Designing a minibinder for an Actinomycetes oxidoreductase

Target, an oxidoreductase from Actinomycetes: MPTHSNAQLAGRTAIVTGAGRGIGESIAVTLADRGAEVMVVGRSLEPLNATVAAIEAKGGQAFAVPADISTSADVAVAVEAAMRRWGRIDVLVNNAAIFDEPPFFDLDEETFSTTFGINVTGTFLLSQAVARHMAAAGKGSIVHISSIDALGADGPFTAYTATKAAVVSLARTMTMELAPLGIRVNCVAPGFVNTDMVHKTSTPNVLDHMLNDFTRVPMRRLVEPEEIGAAVAFLASDDASAITGINLVVDGGLTSNLFVMETLPEPMIPLGENS

Starting binder: DAKRYFVVIDNEDNSIVSVVPVDIALEELREEGRDDGLDPDDAESLEEAEDLIFAELGDDDKEKYTAYLAKYDPESGKIVPADPDDEDFKEFLS

Predicted starting complex, target first:
Amino acid sequence: MPTHSNAQLAGRTAIVTGAGRGIGESIAVTLADRGAEVMVVGRSLEPLNATVAAIEAKGGQAFAVPADISTSADVAVAVEAAMRRWGRIDVLVNNAAIFDEPPFFDLDEETFSTTFGINVTGTFLLSQAVARHMAAAGKGSIVHISSIDALGADGPFTAYTATKAAVVSLARTMTMELAPLGIRVNCVAPGFVNTDMVHKTSTPNVLDHMLNDFTRVPMRRLVEPEEIGAAVAFLASDDASAITGINLVVDGGLTSNLFVMETLPEPMIPLGENS
Amino acid sequence: DAKRYFVVIDNEDNSIVSVVPVDIALEELREEGRDDGLDPDDAESLEEAEDLIFAELGDDDKEKYTAYLAKYDPESGKIVPADPDDEDFKEFLS
Repeated sequence: MPTHSNAQLAGRTAIVTGAGRGIGESIAVTLADRGAEVMVVGRSLEPLNATVAAIEAKGGQAFAVPADISTSADVAVAVEAAMRRWGRIDVLVNNAAIFDEPPFFDLDEETFSTTFGINVTGTFLLSQAVARHMAAAGKGSIVHISSIDALGADGPFTAYTATKAAVVSLARTMTMELAPLGIRVNCVAPGFVNTDMVHKTSTPNVLDHMLNDFTRVPMRRLVEPEEIGAAVAFLASDDASAITGINLVVDGGLTSNLFVMETLPEPMIPLGENS
Repeated sequence: DAKRYFVVIDNEDNSIVSVVPVDIALEELREEGRDDGLDPDDAESLEEAEDLIFAELGDDDKEKYTAYLAKYDPESGKIVPADPDDEDFKEFLS
């Protein structure tokens, strides 16, 4: 298996939320593979400990803090735990998000508010608490996991898509206030990513399409979770020292594709080649 | 009542190896089939929760880990002992 530089994040300390499964687990593992110590955060202990075990099996260091990041108390406790163990927090990855909601007319106020509470308020509260320590240290990198749903829509996800646009906007405001303090803030916007959730929730025909020739996506495939992890690791690293305030799309070209060329009966012919 | 947390340390190097809200630990016991009589104010319930946390860290040896019971103090913004007479945890936090 090819490897990136394992020293890219050597000596760094990182908090990753939503780290018990899917993209968040892969981010946590990737940062640890690159030399970071990782605190994994999520709402359930067992999945978090599984991520810790995977990191430790590869010689990395991690520990778990289950937390409801929509509450100030759990945020404060998690940040104090990180500060007591490490004395510094170099990287924050805000990946925790929910999108369990019905279509537009069936979406109630409680579900809408809960979705904002986790996806936006939780991102804000944890970022604020961590940024105080980063500012005191004069350096830091915060990465929000947004979504291509900040840019367009792919289903009946009224609250979720609104929260992902809010997260992109938060990154821009945070850049303006935090950049003078040595803190960079960026987003990574995943497209369709090959997770266990996709395998469990897709009908056989849809899954076969996505896995074998995903023609809607110019690269013809799902993004792998490790590809999101690699983008996050880059933004967290000193190689991204002049990058702040961006929304880095990792979607195999999906959102650059405005025309439904994938439905044509013949292979695409690049413009200008027949003249 | 203030929400409480297990702060788990490795006895070899005094490093924090987990921090787990008491309510989440009790919920996990419930999901594993221990669903009657769990009481966050009951010492036996708290000991069962500690045992679950230690087992999930991959070691049933109770001598490897110590769990302290903490609460969050909103006035100071810090973790404090849940029992103000817990002198060992006070020393750890100092």

All structures and changes in binding described here are computed, and none has been confirmed by measurement.

1. Problem: Is predicted binding preserved, improved or reduced by changing binder valine 20 to histidine? Solution: Greatly reduced relative to the parent, meaning the best design so far. Val20, on the binder's second strand, rests against target Leu45 and Pro66, and the mutant cannot be placed reliably on the target. A larger, polar ring probably suits this nonpolar patch poorly.

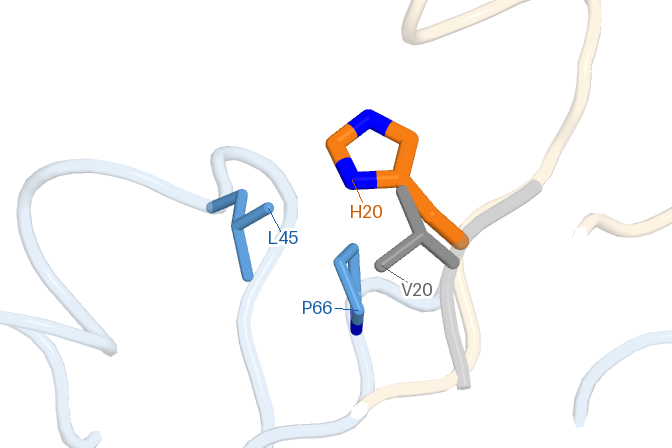
Binder valine 20 to histidine near target Leu45 and Pro66, with the old side chain gray, the new one orange and target residues blue. These views use one predicted model apiece and draw its polar contacts as dashes; the description keeps to bonds found in a majority of the models.

2. Problem: Is there any binding benefit from changing binder lysine 3 to glutamate and leucine 93 to methionine? Solution: None; the pair is a large predicted liability. In the parent, loop residue Lys3 forms a salt bridge with target Asp74, while Leu93, in the last helix, lies against target Arg84 and makes a backbone hydrogen bond to it. The mutant has no dependable bound arrangement. Putting a negative charge beside Asp74 is a plausible cause, but the two replacements are not separated.

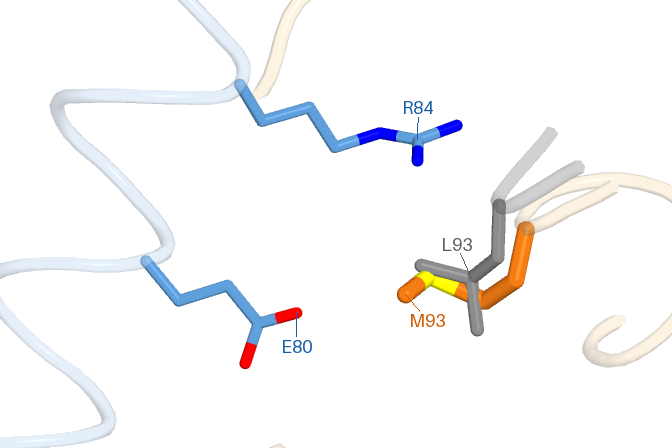
Binder leucine 93 to methionine, with target Glu80 and Arg84.

3. Problem: If binder tyrosine 5 and tyrosine 72 both change to phenylalanine, does the mutant lose grip on the target? Solution: Yes, its predicted grip loosens sharply. Tyr5, on the first strand, hydrogen-bonds to target Asp74 and touches Val77. Tyr72, on the third, covers Ala73, Ala76 and Val77 of the same target helix. With both hydroxyl groups gone, the binder's position becomes uncertain. Losing the bond to Asp74 may be the reason, though either replacement could contribute.

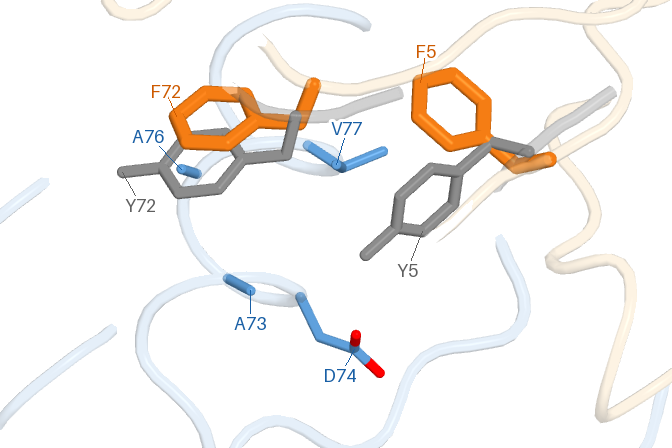
Binder tyrosines 5 and 72 to phenylalanine, with target Ala73, Asp74, Ala76 and Val77.

4. Problem: Does changing binder leucine 52 to tryptophan give tighter or looser binding than the parent's? Solution: Tighter, by prediction. Leu52, in the second helix, only grazes target Leu45, whereas tryptophan settles against it. The broad ring probably buries more of that hydrophobic side chain. Other contacts shift too: binder Val19 reaches target Val77 and binder Glu28 reaches target Ser44, while binder Val20 leaves Leu45 and Glu28 loses a hydrogen bond to the backbone of target Glu46. This mutant becomes the parent.

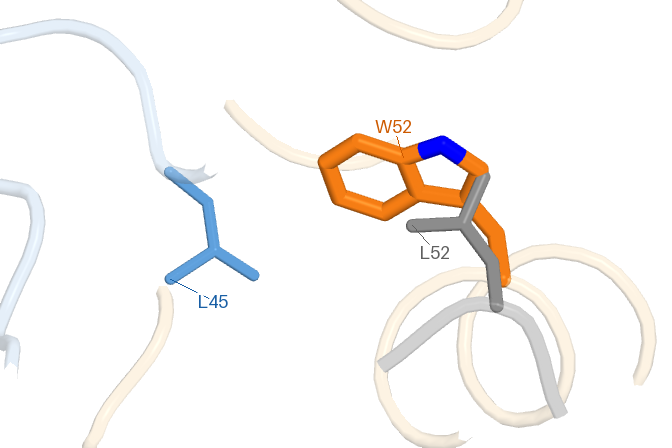
Binder leucine 52 to tryptophan, with target Leu45.

5. Problem: What is the binding consequence of changing binder asparagine 14 to glycine and glutamate 28 to aspartate? Solution: Enhanced predicted binding. Loop position 14 has no lasting target contact with either residue. Glu28, in the first helix, touches target Ser44 and hydrogen-bonds to the backbone of target Leu45; aspartate keeps both contacts and adds a hydrogen bond to Ser44. The shorter side chain may position its carboxylate better, but an indirect effect of glycine cannot be excluded. Both replacements join Trp52 in the new parent.

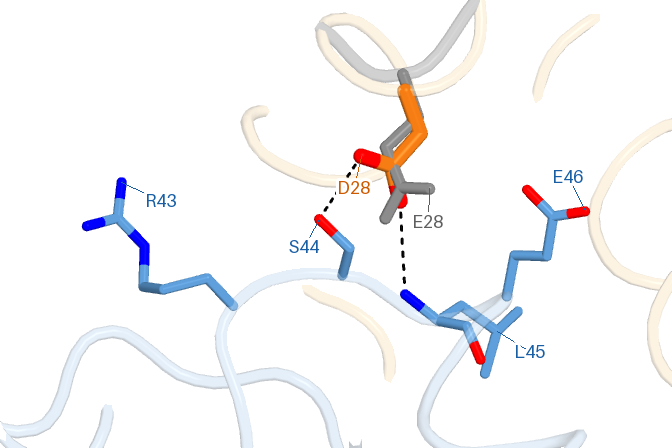
Binder glutamate 28 to aspartate, with target Arg43, Ser44, Leu45 and Glu46.

6. Problem: Is predicted binding preserved, improved or reduced by changing only binder tyrosine 5 to phenylalanine? Solution: Greatly reduced. The ring still touches target Val77, but loses both its hydrogen bond and its packing with target Asp74. Elsewhere, binder Asp28 loses its bond to target Ser44, while binder Val20 regains target Leu45. Since only a hydroxyl group is removed, its bond to the Asp74 carboxylate appears to be an important anchor.

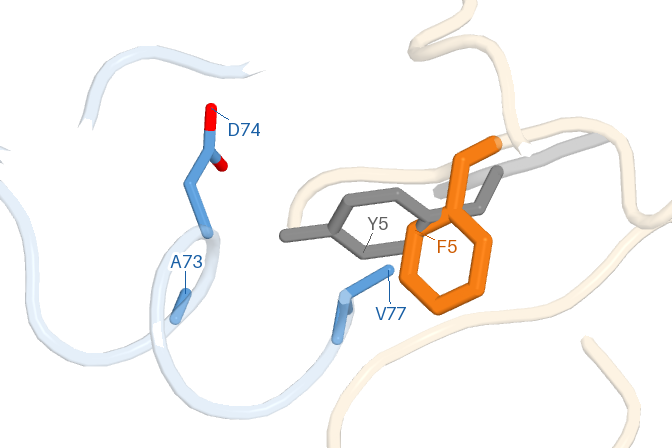
Binder tyrosine 5 to phenylalanine, with target Ala73, Asp74 and Val77.

7. Problem: Is there any binding benefit from changing binder arginine 4 to histidine and serine 18 to threonine? Solution: None; together they carry a heavy predicted cost. Position 4, on the first strand, makes no persistent target contact before or after. On the second strand, threonine keeps serine's hydrogen bond to the backbone of target Ala64. The losses lie elsewhere: binder Lys3 no longer rests against target Asp74, binder Ile16 leaves target Ala81, and binder Asp28 loses its bond to target Ser44. Contacts at the replaced positions do not explain the result.

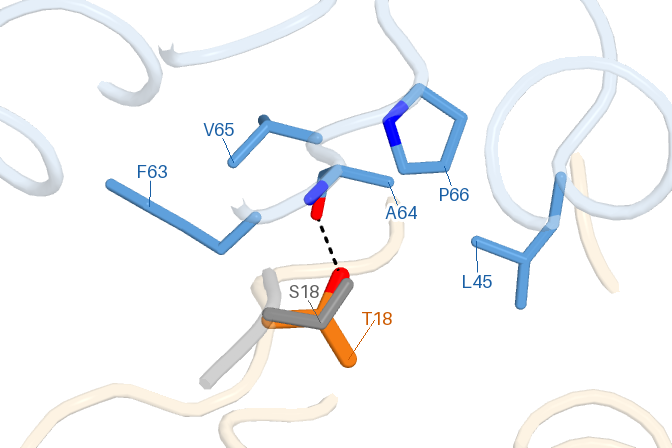
Binder serine 18 to threonine, with target Leu45, Phe63, Ala64, Val65 and Pro66.

8. Problem: If binder isoleucine 16 changes to valine and glutamate 56 to aspartate, does the mutant lose grip? Solution: Yes, its predicted grip is far looser. Valine keeps the loop's backbone hydrogen bond to target Arg85 but gives up isoleucine's packing against target Ala81 and Arg84. In the second helix, Glu56 lies along target Leu45 and Glu46 and makes a backbone hydrogen bond with target Asn49; aspartate touches and bonds to Asn49 alone. Lost packing may outweigh the relief of moving a negative charge away from Glu46, although neither shortening is tested separately.

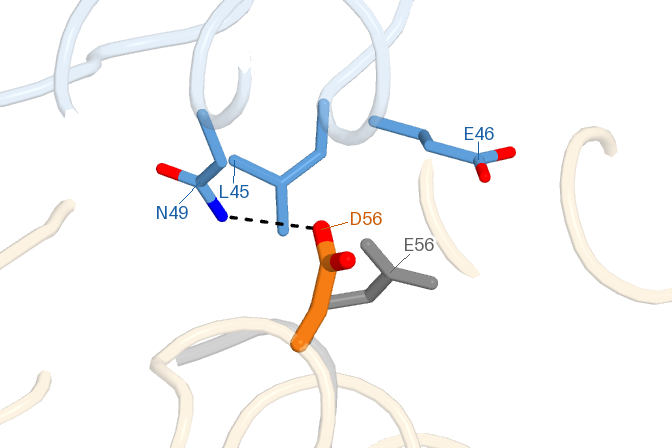
Binder glutamate 56 to aspartate, with target Leu45, Glu46 and Asn49.

9. Problem: Does changing binder lysine 78 to arginine tighten or loosen binding? Solution: Neither; the mutant is predicted to bind about as well as the parent. Lys78, on the fourth strand, leans against target Glu80. Arginine keeps that contact and adds a salt bridge, but also brings its positive charge close to target Arg84. Attraction and repulsion may cancel, and the parent keeps lysine.

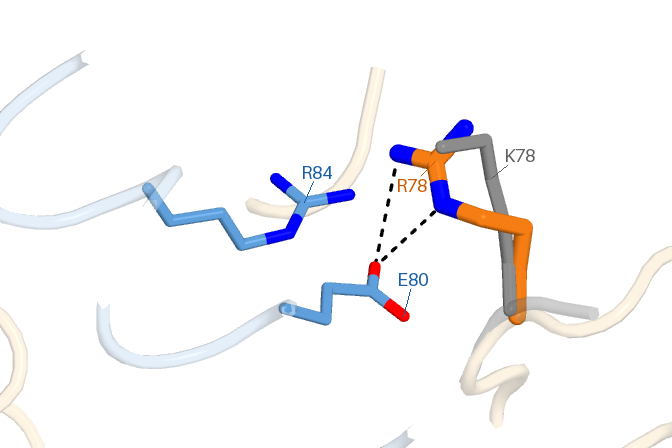
Binder lysine 78 to arginine, with target Glu80 and Arg84.

10. Problem: What is the binding consequence of changing only binder serine 18 to threonine? Solution: Essentially unaltered predicted binding. Both residues hydrogen-bond to the backbone of target Ala64, and the extra methyl group seems to be tolerated. Binder Glu56 also moves away from the like charge of target Glu46, with no clear gain. The loss in mutant 7 therefore probably comes from histidine 4, alone or combined with threonine. The parent keeps serine.

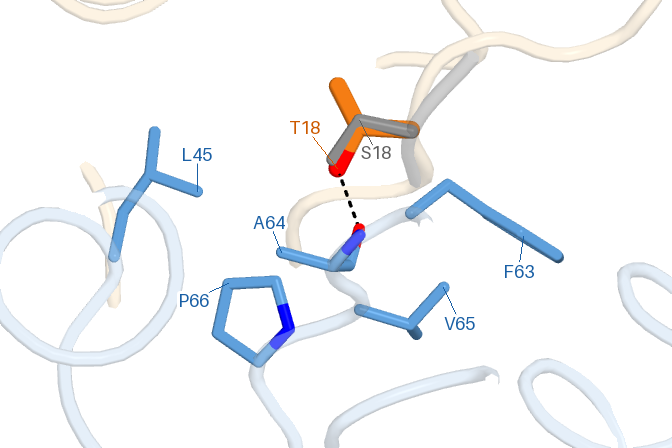
Binder serine 18 to threonine, with target Leu45, Phe63, Ala64, Val65 and Pro66.

11. Problem: Is predicted binding preserved, improved or reduced by changing binder proline 21 to phenylalanine? Solution: Reduced by a wide margin. Pro21, on the second strand, sits against target Pro66, and the mutant yields no trustworthy complex. Phenylalanine may be too large for this spot, and it also removes proline's restraint on the backbone.

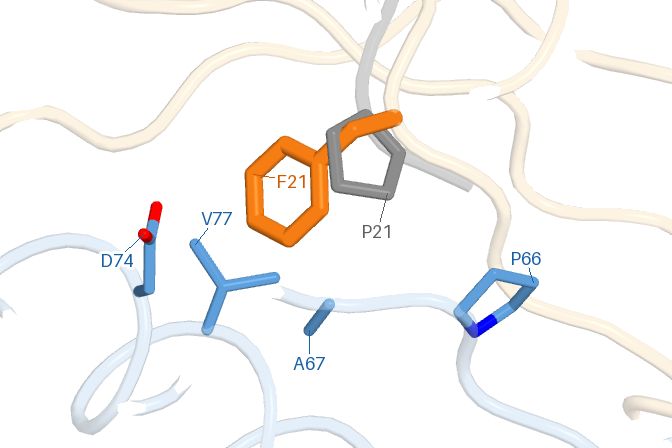
Binder proline 21 to phenylalanine, with target Pro66, Ala67, Asp74 and Val77.

12. Problem: Is there any binding benefit from changing binder isoleucine 79 to phenylalanine? Solution: None; it is a predicted liability. Ile79, on the fourth strand, touches target Val77 and Glu80 and makes a backbone hydrogen bond to Glu80. Phenylalanine touches both and reaches target Arg84, but the hydrogen bond disappears. Binder Tyr72 shifts from target Ala73 toward Glu80, and binder Lys3 and Ile16 lose packing with target Asp74 and Ala81, respectively. The ring seems to unseat its neighbors along the target helix.

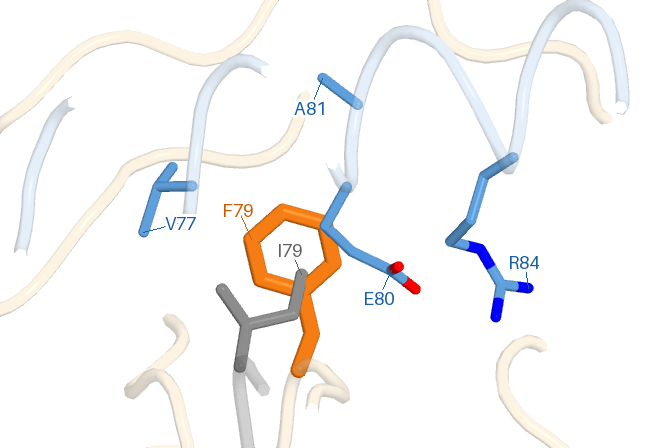
Binder isoleucine 79 to phenylalanine, with target Val77, Glu80, Ala81 and Arg84.

13. Problem: If binder valine 17 changes to threonine and lysine 78 to histidine, does the mutant lose grip? Solution: Yes, its predicted grip weakens severely. Val17, on the second strand, only brushes target Phe63, Ala64 and Arg85, while Lys78 contacts target Glu80. No convincing binding position emerges for the mutant. Threonine adds polarity and histidine is usually uncharged, but the parent's light contacts do not reveal which change matters.

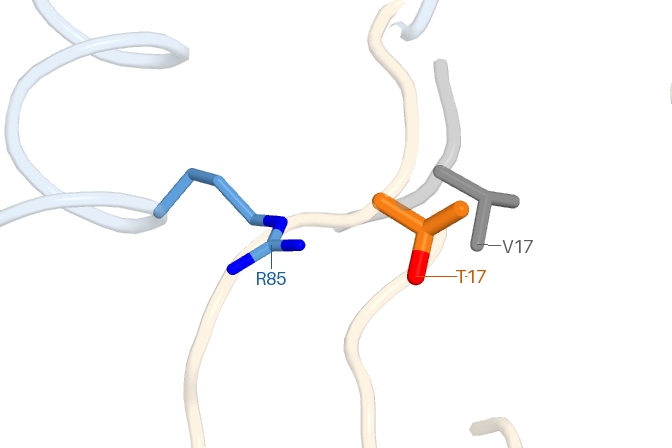
Binder valine 17 to threonine, with target Arg85.

14. Problem: Does changing both binder isoleucine 24 and leucine 93 to glutamine tighten or loosen binding? Solution: Binding is predicted to be much looser. Ile24, in the first helix, nestles against target Pro66 and Ala67, and Leu93 lies along target Arg84. The mutant's placement is unresolved. Polar amides are probably poor substitutes for these hydrophobic side chains, though their separate effects are unknown.

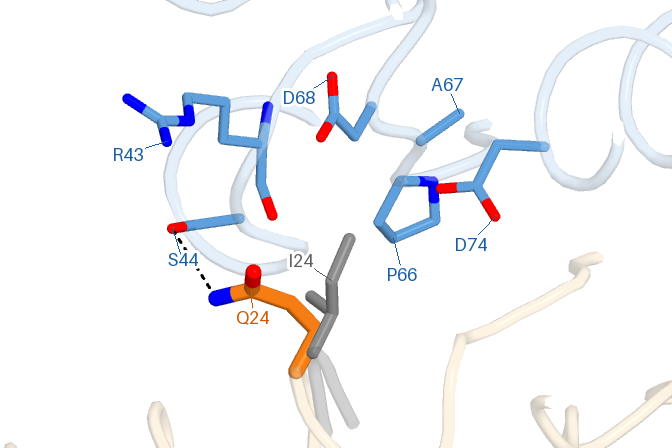
Binder isoleucine 24 to glutamine, with target Arg43, Ser44, Pro66, Ala67, Asp68 and Asp74.

15. Problem: What is the binding consequence of changing binder proline 21 to isoleucine? Solution: Strongly reduced predicted binding. The parent's contact with target Pro66 gives way to a complex too uncertain to interpret. Isoleucine is smaller than phenylalanine and still nonpolar, yet it also fares badly. This suggests that the position depends on proline's compact shape or backbone rigidity, beyond simple hydrophobicity.

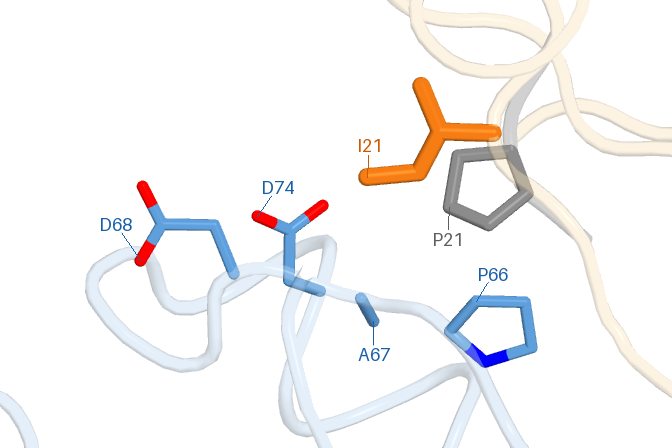
Binder proline 21 to isoleucine, with target Pro66, Ala67, Asp68 and Asp74.

16. Problem: Is predicted binding preserved, improved or reduced by changing binder isoleucine 79 to tyrosine? Solution: Greatly reduced. Isoleucine fits against target Val77 and Glu80, whereas the tyrosine mutant cannot be docked with any certainty. Together with mutant 12, this suggests that an aromatic ring is too bulky here, and the hydroxyl may worsen the fit.

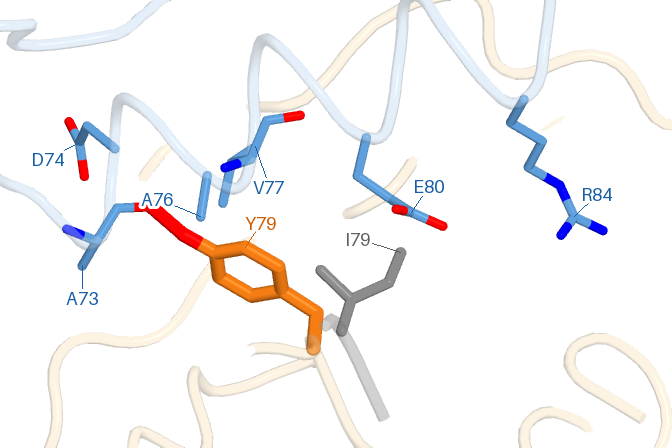
Binder isoleucine 79 to tyrosine, with target Ala73, Asp74, Ala76, Val77, Glu80 and Arg84.

17. Problem: Is there any binding benefit from changing binder valine 19 to methionine and leucine 93 to glutamine? Solution: None; the predicted penalty is large. Val19, on the second strand, meets target Ala81, and Leu93 meets target Arg84. The mutant finds no reliable seat on the target. Methionine may crowd the space beside Ala81, or glutamine may weaken the Arg84 contact. Every mutant that replaces Leu93 fares badly, but each carries a second replacement.

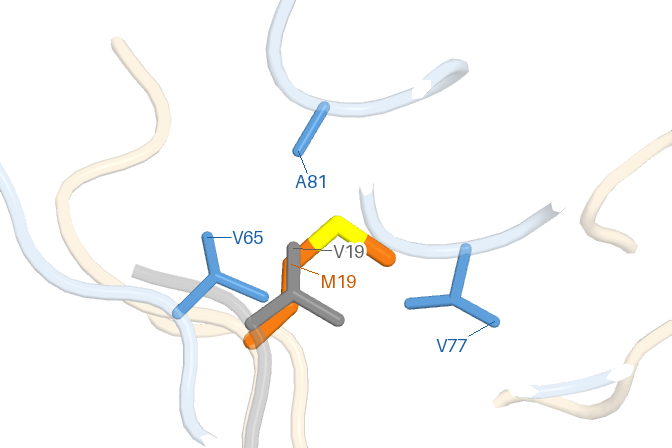
Binder valine 19 to methionine, with target Val65, Val77 and Ala81.

The best design overall is mutant 5, carrying leucine 52 to tryptophan, asparagine 14 to glycine and glutamate 28 to aspartate. It has a confidently modelled interface and is predicted to bind far better than the starting binder.

Final binder: DAKRYFVVIDNEDGSIVSVVPVDIALEDLREEGRDDGLDPDDAESLEEAEDWIFAELGDDDKEKYTAYLAKYDPESGKIVPADPDDEDFKEFLS

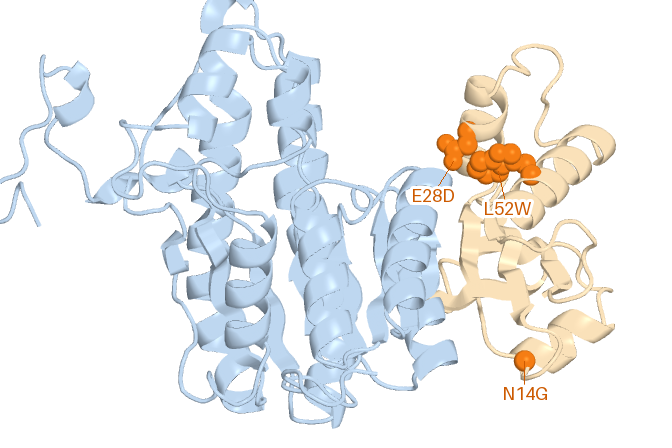
The whole final complex, with the target pale blue, the binder pale orange and the side chains that differ from the start shown as orange spheres.

Along the target helix spanning Ala73 to Arg85, the predictions favor a hydrogen-bonding tyrosine at binder position 5 for target Asp74, and a branched aliphatic isoleucine at binder position 79 for target Val77 and Glu80. Binder Lys3 supplies a positive charge to Asp74, and binder Ile16, Val19, Tyr72 and Leu93 add packing along this helix. Those five look worth keeping, although they are only tested in paired replacements.

Around target Pro66, the predictions favor compact nonpolar binder residues: Val20, Pro21 and probably Ile24. Binder position 18 accepts serine or threonine to bond with the backbone of target Ala64. Target Leu45 is where extra bulk helps, in the form of binder Trp52. Beside it, a short acidic side chain at binder position 28 suits target Ser44, with the caveat that it arrives together with binder Gly14.

The predictions argue against removing the hydroxyl of binder Tyr5, putting histidine at 20, replacing Pro21 or introducing an aromatic ring at 79. Less certainly, they discourage shortening the binder's packing residues or making them polar. They also show no gain from an extra salt bridge to target Glu80 when it brings a positive charge close to target Arg84.